User: The target is a tail assembly protein: MIITTKDLQPVSYCARGARRWFAEHGLDWSKFVFEGLPEEDILATGDPMAIKLVEEARRRAAEEDK
The starting nanobody, numbered sequentially along its chain: EVQLAESGGGLVEPGGSLRLSCAASGRTSSILIMGWGRQAPGKQRELVATIYDDGTLEYVDSVKGRFTISRDNAKNTVYLQMNSLKPEDTAVYYCNALWIDSRGLLQVSWGQGTQVTVSS

Here is the predicted structure of the unmutated complex.
């Protein structure tokens, strides 16, 4: 599953925090923003926030299919 | 809302140069990132060059040293100077932007695209 900024839901203030979080975990912020990232890459960080992000994306995708 | 309009594409011989322009309009003060992606026939769109609001620049490895992204903040315009063009640079080039809407949510815009063809 591709995770995008729609799954992040930040204001500009949170956007800078998200960019830093991505950099700290070796994730490409610009690729995430404009293309999205595979959930596997996000989950590979092992961080609890990555799990939360992927679960929100899965929940939202299931809602939109209905 | 942020709208993007590209220009400057065309047909050029290998080794030639082109300069692409992207004018942003609308909520331009809320833009955090601007840049360029490209899509070659039969391929997925890839990022080419990105400029952040703090001035940080990023390029895909295949264009480093050949392409330069720049920004004119007064005109809300970004440019892509493409030098030493190769046939593999042939693609539709799209401008992109990350911006914040009136609700505080992150939004992404892509332009309509401009064709760049590098052919001998």
């Amino acid at each position: 599953m591709i995770i995008t900024t729609k799954d992040l839901q930040p204001v500009s203030y949170c956007a800078r925090g998200a960019r830093r979080w991505f950099a700290e975990h070796g994730l490409d912020w610009s690729k995430f923003v404009f293309e999205g990232l595979p959930e596997e890459d996000i989950l590979a960080t092992g961080d609890p926030m990555a799990i939360k992000l992927v679960e929100e994306a899965r929940r939202r995708a299931a809602e939109e299919d209905k | 809302e942020v709208q993007l309009a590209e220009s400057g594409g065309g047909l050029v011989e290998p080794g030639g140069s082109l300069r692409l322009s992207c004018a942003a309009s609308g909520r331009t003060s809320s833009i955090l990132i601007m840049g360029w992606g490209r899509q070659a026939p039969g391929k997925q769109r890839e990022l080419v060059a990105t400029i952040y609001d703090d001035g940080t620049l990023e390029y895909v490895d295949s264009v480093k040293g050949r392409f330069t992204i720049s920004r004119d903040n007064a005109k809300n315009t970004v440019y892509l100077q493409m030098n030493s063009l190769k046939p593999e640079d042939t693609a539709v080039y799209y401008c992109n932007a990350l911006w914040i809407d009136s609700r505080g949510l992150l939004q992404v815009s892509w332009g309509q695209g401009t064709q760049v063809t590098v052919s001998s």

Reply: Every structure and binding outcome discussed here is computed, not measured.

User: What does Y52->R/V108->I do to the nanobody?

Reply: Binder Y52 rests against target R19 and W29, and V108 against target V33 and F34. The pair is predicted to be harmful. No reliable binding arrangement emerges, so losing the aromatic ring is only a possible cause.

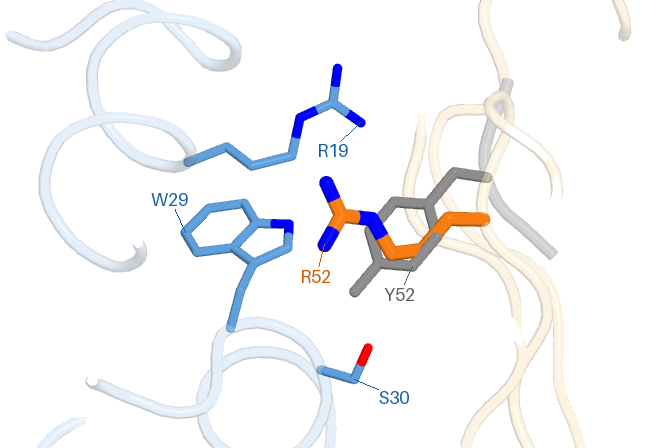
Y52->R beside target R19, W29 and S30, with the old side chain gray, the new one orange and target residues blue. Each close-up shows one of several predicted models, with close polar atoms joined by dashes; the text counts only contacts that most of the models share.

User: What about N96->R/L106->Y?

Reply: N96 touches target F34, and L106 touches target A15. This variant ranks worse than the start. Its placement is uncertain, though a long, charged arginine may fit poorly beside the target's phenyl ring.

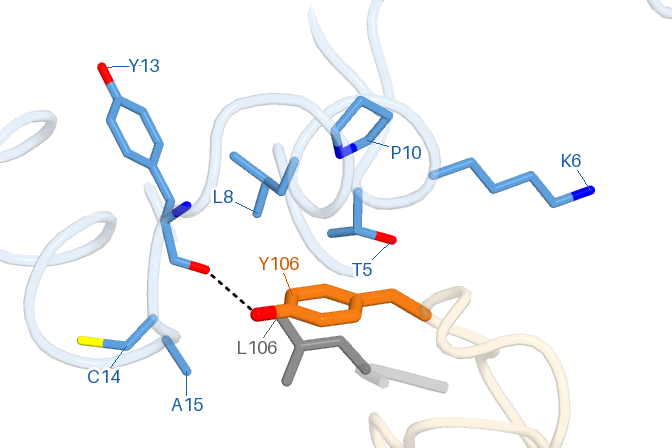
L106->Y with nearby target residues, including T5, L8 and A15.

User: And G104->A/V108->I?

Reply: G104 has no consistent target contact, while V108 lies against target V33 and F34. The replacements are predicted to be harmless, without a gain. A104 finds no steady partner and I108 keeps both neighbors, suggesting room for a slightly larger hydrophobic group. That points toward Y52->R as the first round's problem.

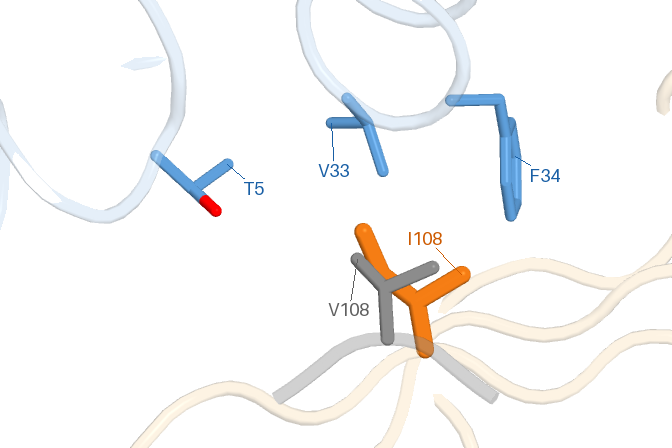
V108->I near target T5, V33 and F34.

User: How does I100->V/L106->Y fare?

Reply: I100 makes no lasting contact, and L106 meets target A15. The ranking is essentially unchanged, so the start remains the current lead. V100 stays uninvolved, while Y106 reaches target L8, Q9, C14 and A15, hydrogen-bonding to the A15 backbone. Binder I33 gains target W29 and V33, but binder V108 loses V33. Extra contacts evidently need not improve a design.

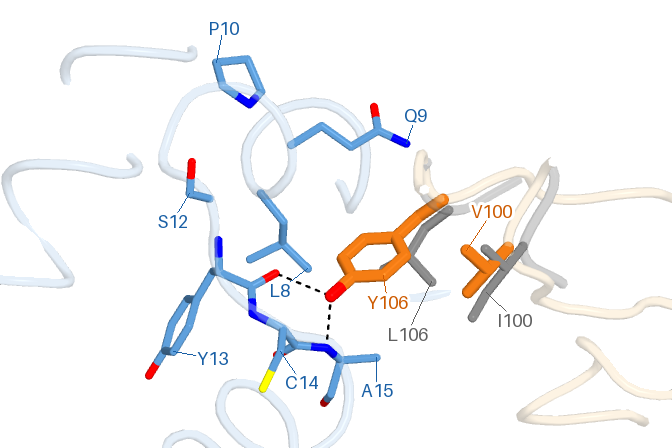
I100->V/L106->Y with target residues including L8, Q9, C14 and A15.

User: What happens with T56->Q/I100->T?

Reply: T56 only grazes target R19, and I100 has no regular partner. The predicted effect is neutral. Q56 hydrogen-bonds to target R19, while T100 remains unengaged. The new bond may merely replace one with water.

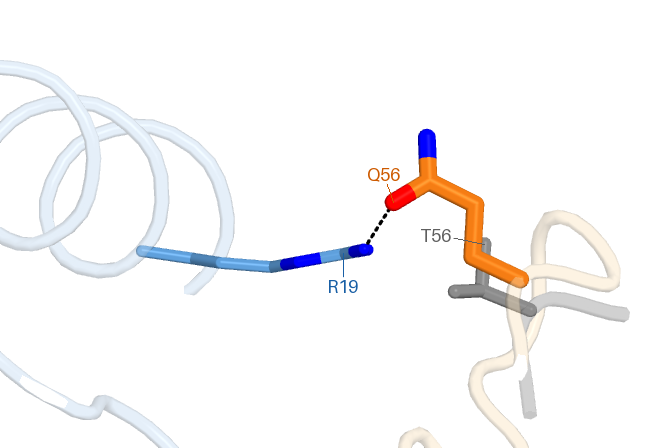
T56->Q beside target R19.

User: Suppose the replacements are Y52->W/L98->Y/V108->Y?

Reply: Y52 contacts target R19 and W29, L98 target V33, and V108 target V33 and F34. By the model, this variant is less likely to bind. It has no dependable pose. Three larger side chains could crowd the interface, but none can be singled out.

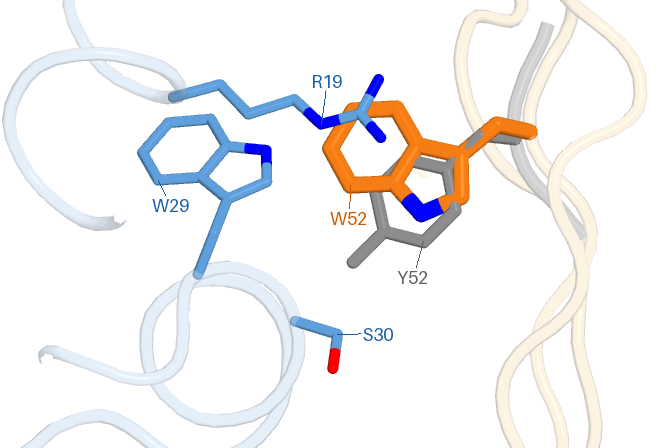
Y52->W, overlaid on the earlier design's pose, near target R19, W29 and S30.

User: What does Y52->N/L106->R give?

Reply: Y52 sits on target R19 and W29, and L106 on target A15. The predicted effect is negative. The new contacts are unresolved, but both replacements put strongly polar groups where a ring or hydrocarbon chain provides packing, which may be costly.

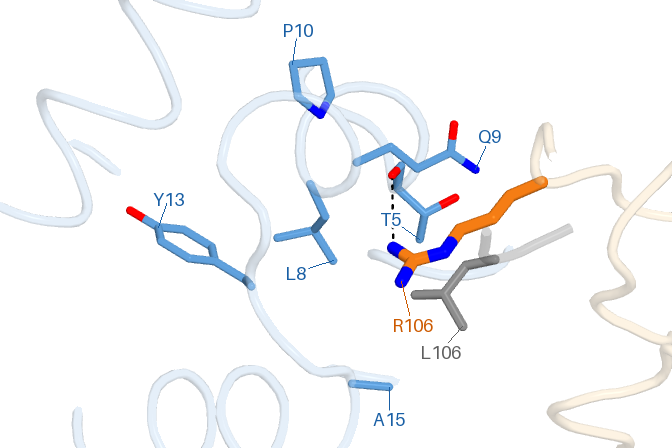
L106->R among target residues including L8, Q9 and A15.

User: How about Y52->L/A97->V/L98->F?

Reply: Y52 lies along target R19 and W29, A97 skims target F34, and L98 touches target V33. The combination ranks worse and cannot be placed with confidence. Every variant lacking Y52 has lost ground, which suggests the tyrosine matters, although it never changes alone.

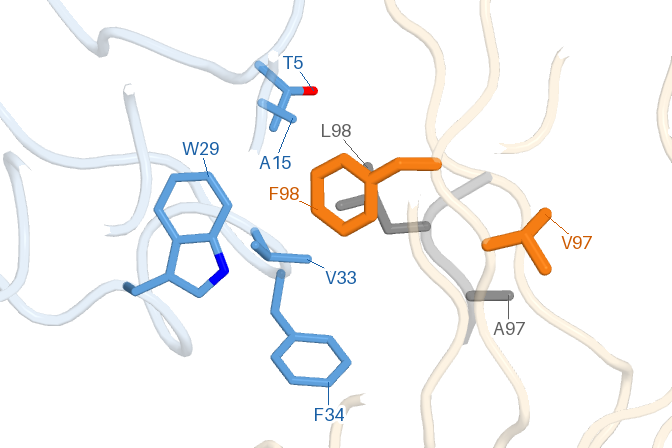
A97->V/L98->F near target T5, A15, W29, V33 and F34.

User: And L106->Y/Q107->E?

Reply: L106 contacts target A15, whereas Q107 has no stable contact. This pair appears harmless in the ranking, but brings no gain and its pose is uncertain. With Y106 now in two neutral variants, N96->R looks the likelier liability in the second round.

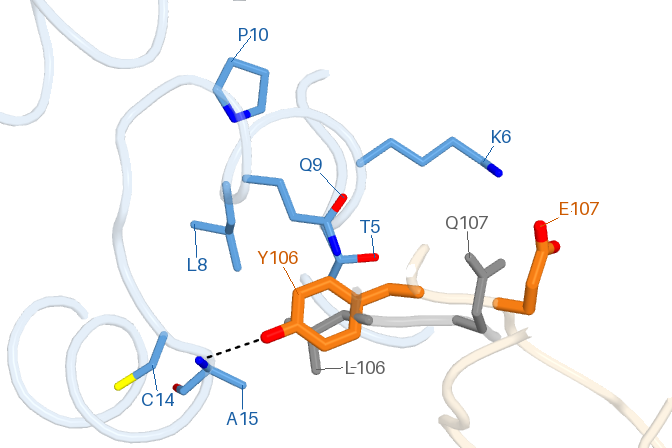
L106->Y/Q107->E with target residues including T5, L8, Q9 and A15.

User: What comes of E58->G/L106->R?

Reply: E58 hydrogen-bonds to target S30 but sits near the similarly negative target D28, and L106 touches target A15. The changes are predicted to be harmful, leaving the start as the current lead. No trustworthy pose explains why. Glycine removes the repulsion but also the hydrogen-bonding side chain, and arginine may suit its partly nonpolar surroundings poorly.

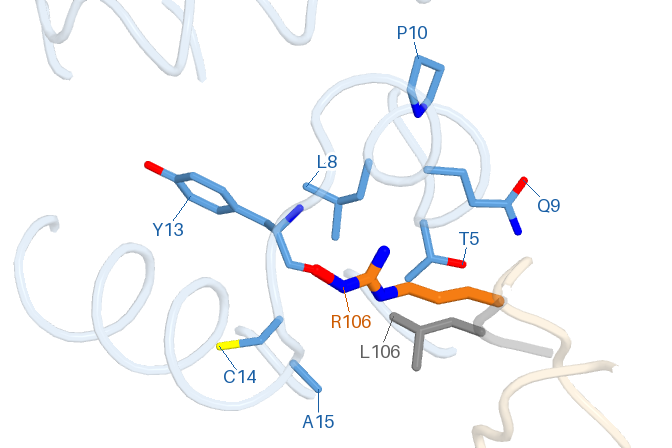
L106->R near target residues including T5, L8, C14 and A15.

User: What about T50->Y/L98->M/L106->M?

Reply: T50 brushes target S30, L98 meets target V33, and L106 meets target A15. The modelled interface improves, and this becomes the current lead. Y50 contacts target F34, which binder L47 no longer touches, and M98 spans target V33 and F34. M106 settles against target T5, L8, A15 and W29, with a backbone hydrogen bond to target Q9. Flexible methionine may follow this surface better than branched leucine, though the round does not separate the three replacements.

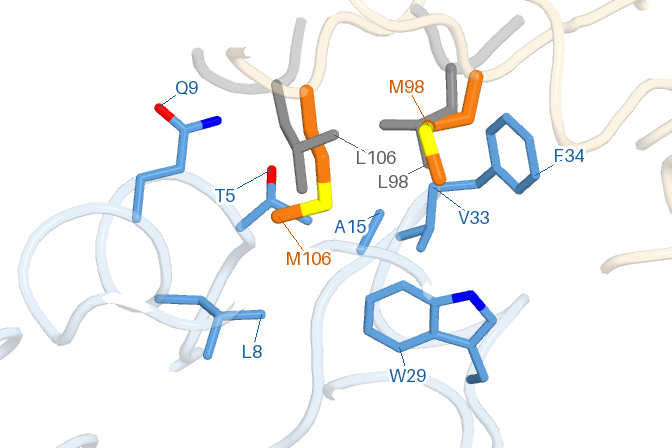
L98->M/L106->M with target T5, L8, Q9, A15, W29, V33 and F34.

User: From that lead, what does L32->S/D53->P do?

Reply: L32 lightly touches target A15 and R16, while D53 forms a salt bridge with that arginine. The variant ranks far worse and is dropped. Its pose is unreliable, but proline cannot keep the salt bridge and may also distort the CDR2 loop.

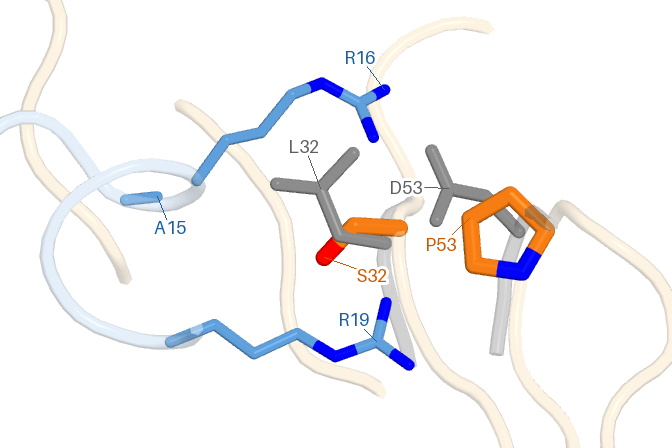
L32->S/D53->P, overlaid on the earlier design's pose, near target A15, R16 and R19.

User: How does Y50->T/A97->S compare?

Reply: Y50 leans on target F34, which A97 only grazes. The predicted effect is positive, and both replacements carry forward. The restored T50 brushes target S30, S97 still just reaches target F34, and binder L47 regains its contact with that ring. The tyrosine may have obstructed L47, which would suggest that the earlier gain comes from one or both methionines. A contribution from serine remains possible.

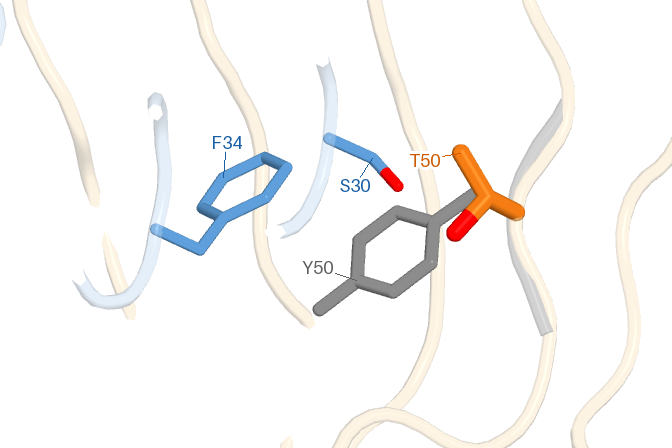
Y50->T beside target S30 and F34.

User: What happens with E58->K/M98->F?

Reply: E58 hydrogen-bonds to target S30 close to the negative target D28, and M98 covers target V33 and F34. By the model, this variant is far more likely to bind, making it the current lead. K58 forms a salt bridge with target D28, and F98 contacts target A15, W29, V33 and F34. Binder I33 gives up target V33, and binder M106 gives up target W29. Turning repulsion into attraction and filling a hydrophobic patch with a ring are both plausible causes, in unknown proportions.

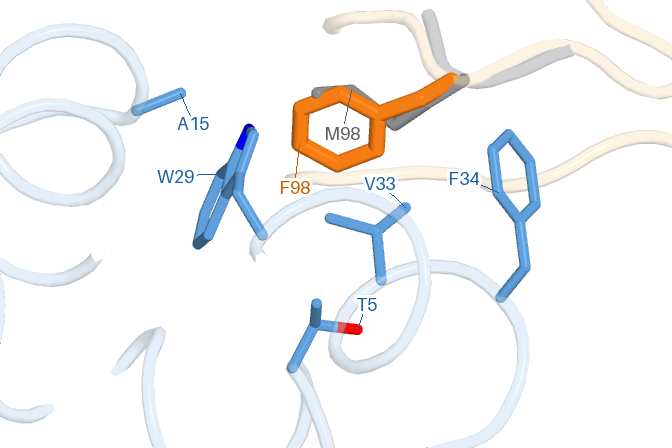
M98->F among target T5, A15, W29, V33 and F34.

User: And D53->Q/S97->F?

Reply: D53 now forms salt bridges with target R16 and R19, while S97 skims target F34. The modelled interface deteriorates sharply. Q53 holds no steady contact, and F97 hardly touches target F34 despite its size. Losing the negative charge is the likeliest explanation, consistent with the proline round, although F97 could also contribute.

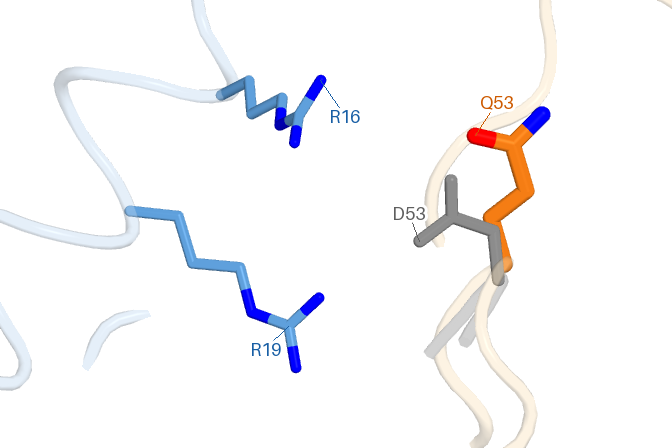
D53->Q beside target R16 and R19.

User: What does T56->Y/K58->Q give?

Reply: T56 is at the edge of target R19, and K58 pairs with target D28. The predicted effect is strongly negative. No convincing pose emerges, but neutral glutamine cannot preserve the salt bridge, and tyrosine might crowd the target arginine.

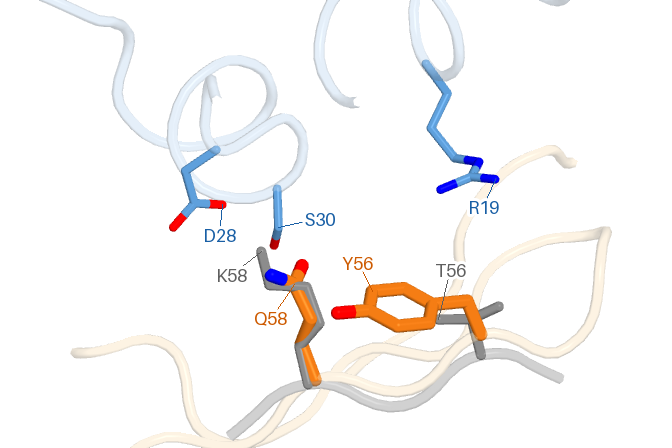
T56->Y/K58->Q near target R19, D28 and S30.

User: How about L105->H/M106->L?

Reply: L105 rests on target Q9. M106 contacts target T5, L8, Q9 and A15, and its backbone hydrogen-bonds to that glutamine. These replacements are predicted to be very harmful, with no well-defined complex. Returning to leucine may sacrifice methionine's reach, though histidine could share the blame.

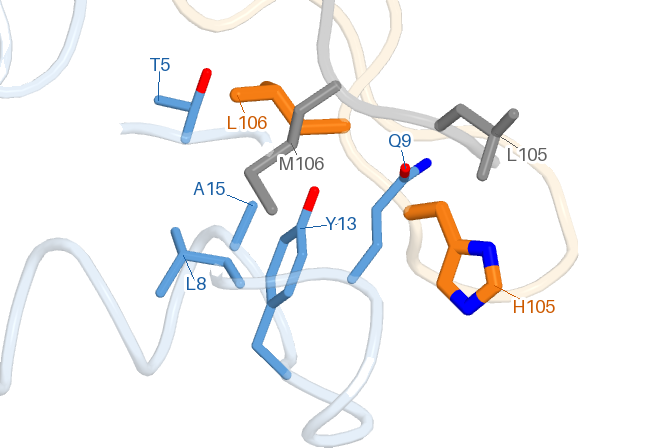
L105->H/M106->L with target T5, L8, Q9, Y13 and A15.

User: And S97->T/M106->N?

Reply: S97 scarcely meets target F34, while M106 lies across target T5, L8, Q9 and A15. This variant ranks far worse. T97 remains marginal, and N106 keeps only target T5, touching it and hydrogen-bonding to its backbone. Elsewhere, binder I33 gains target V33, binder F98 gains target T5, and the binder's G104 backbone bonds to target Q9. These additions apparently cannot offset the packing lost with short, polar asparagine.

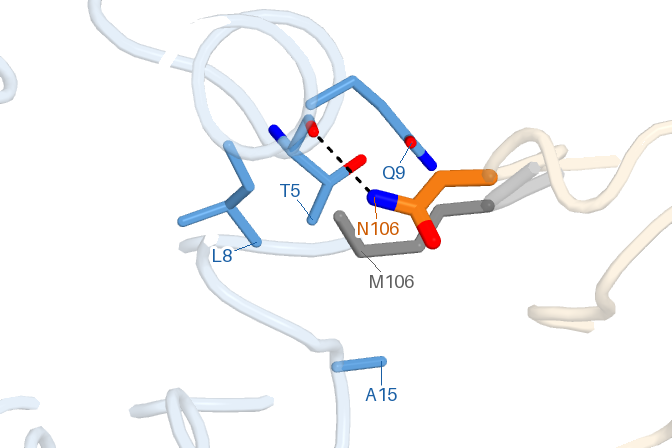
M106->N near target T5, L8, Q9 and A15.

User: Which design is best overall?

Reply: The lead from the E58->K/M98->F round ranks far better than the start and has a confidently predicted interface. Relative to the start, it carries E58->K/A97->S/L98->F/L106->M.

Its sequence is: EVQLAESGGGLVEPGGSLRLSCAASGRTSSILIMGWGRQAPGKQRELVATIYDDGTLKYVDSVKGRFTISRDNAKNTVYLQMNSLKPEDTAVYYCNSFWIDSRGLMQVSWGQGTQVTVSS

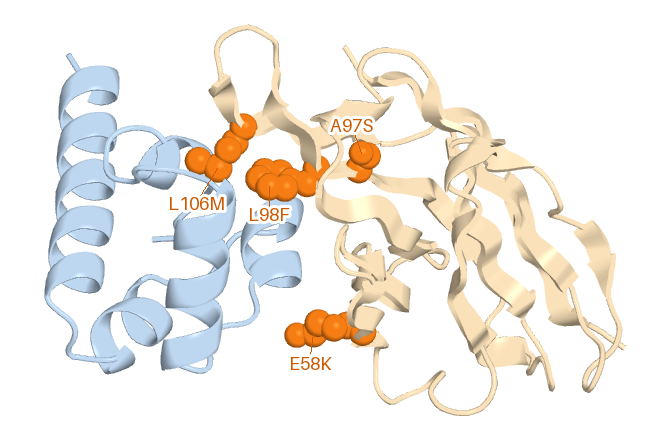
The whole final complex, with the target pale blue, the binder pale orange and side chains that differ from the start as orange spheres.

User: What does this target want from a binder?

Reply: The predictions favor hydrophobic packing bordered by complementary charges. Binder I33, L47, N96, F98, V108 and W110 surround target F34, with the F98 ring extending to target A15, W29 and V33. At binder position 106, long, flexible, nonpolar methionine appears best suited to target T5, L8, Q9 and A15, with binder L105 also resting on target Q9.

In CDR2, the favored arrangement keeps Y52 against target R19 and W29, acidic D53 facing target R16 and R19, and acidic D54 facing target R19. A positive side chain at binder position 58 complements target D28.

The predictions discourage replacing binder Y52, removing the charge of D53 or K58, and placing arginine at 96 or 106 or asparagine at 106. Tyrosine at 50 seems unnecessary, and the changes tried at 100, 104 and 107 show no benefit. Because every round combines replacements, these preferences for individual positions remain inferences.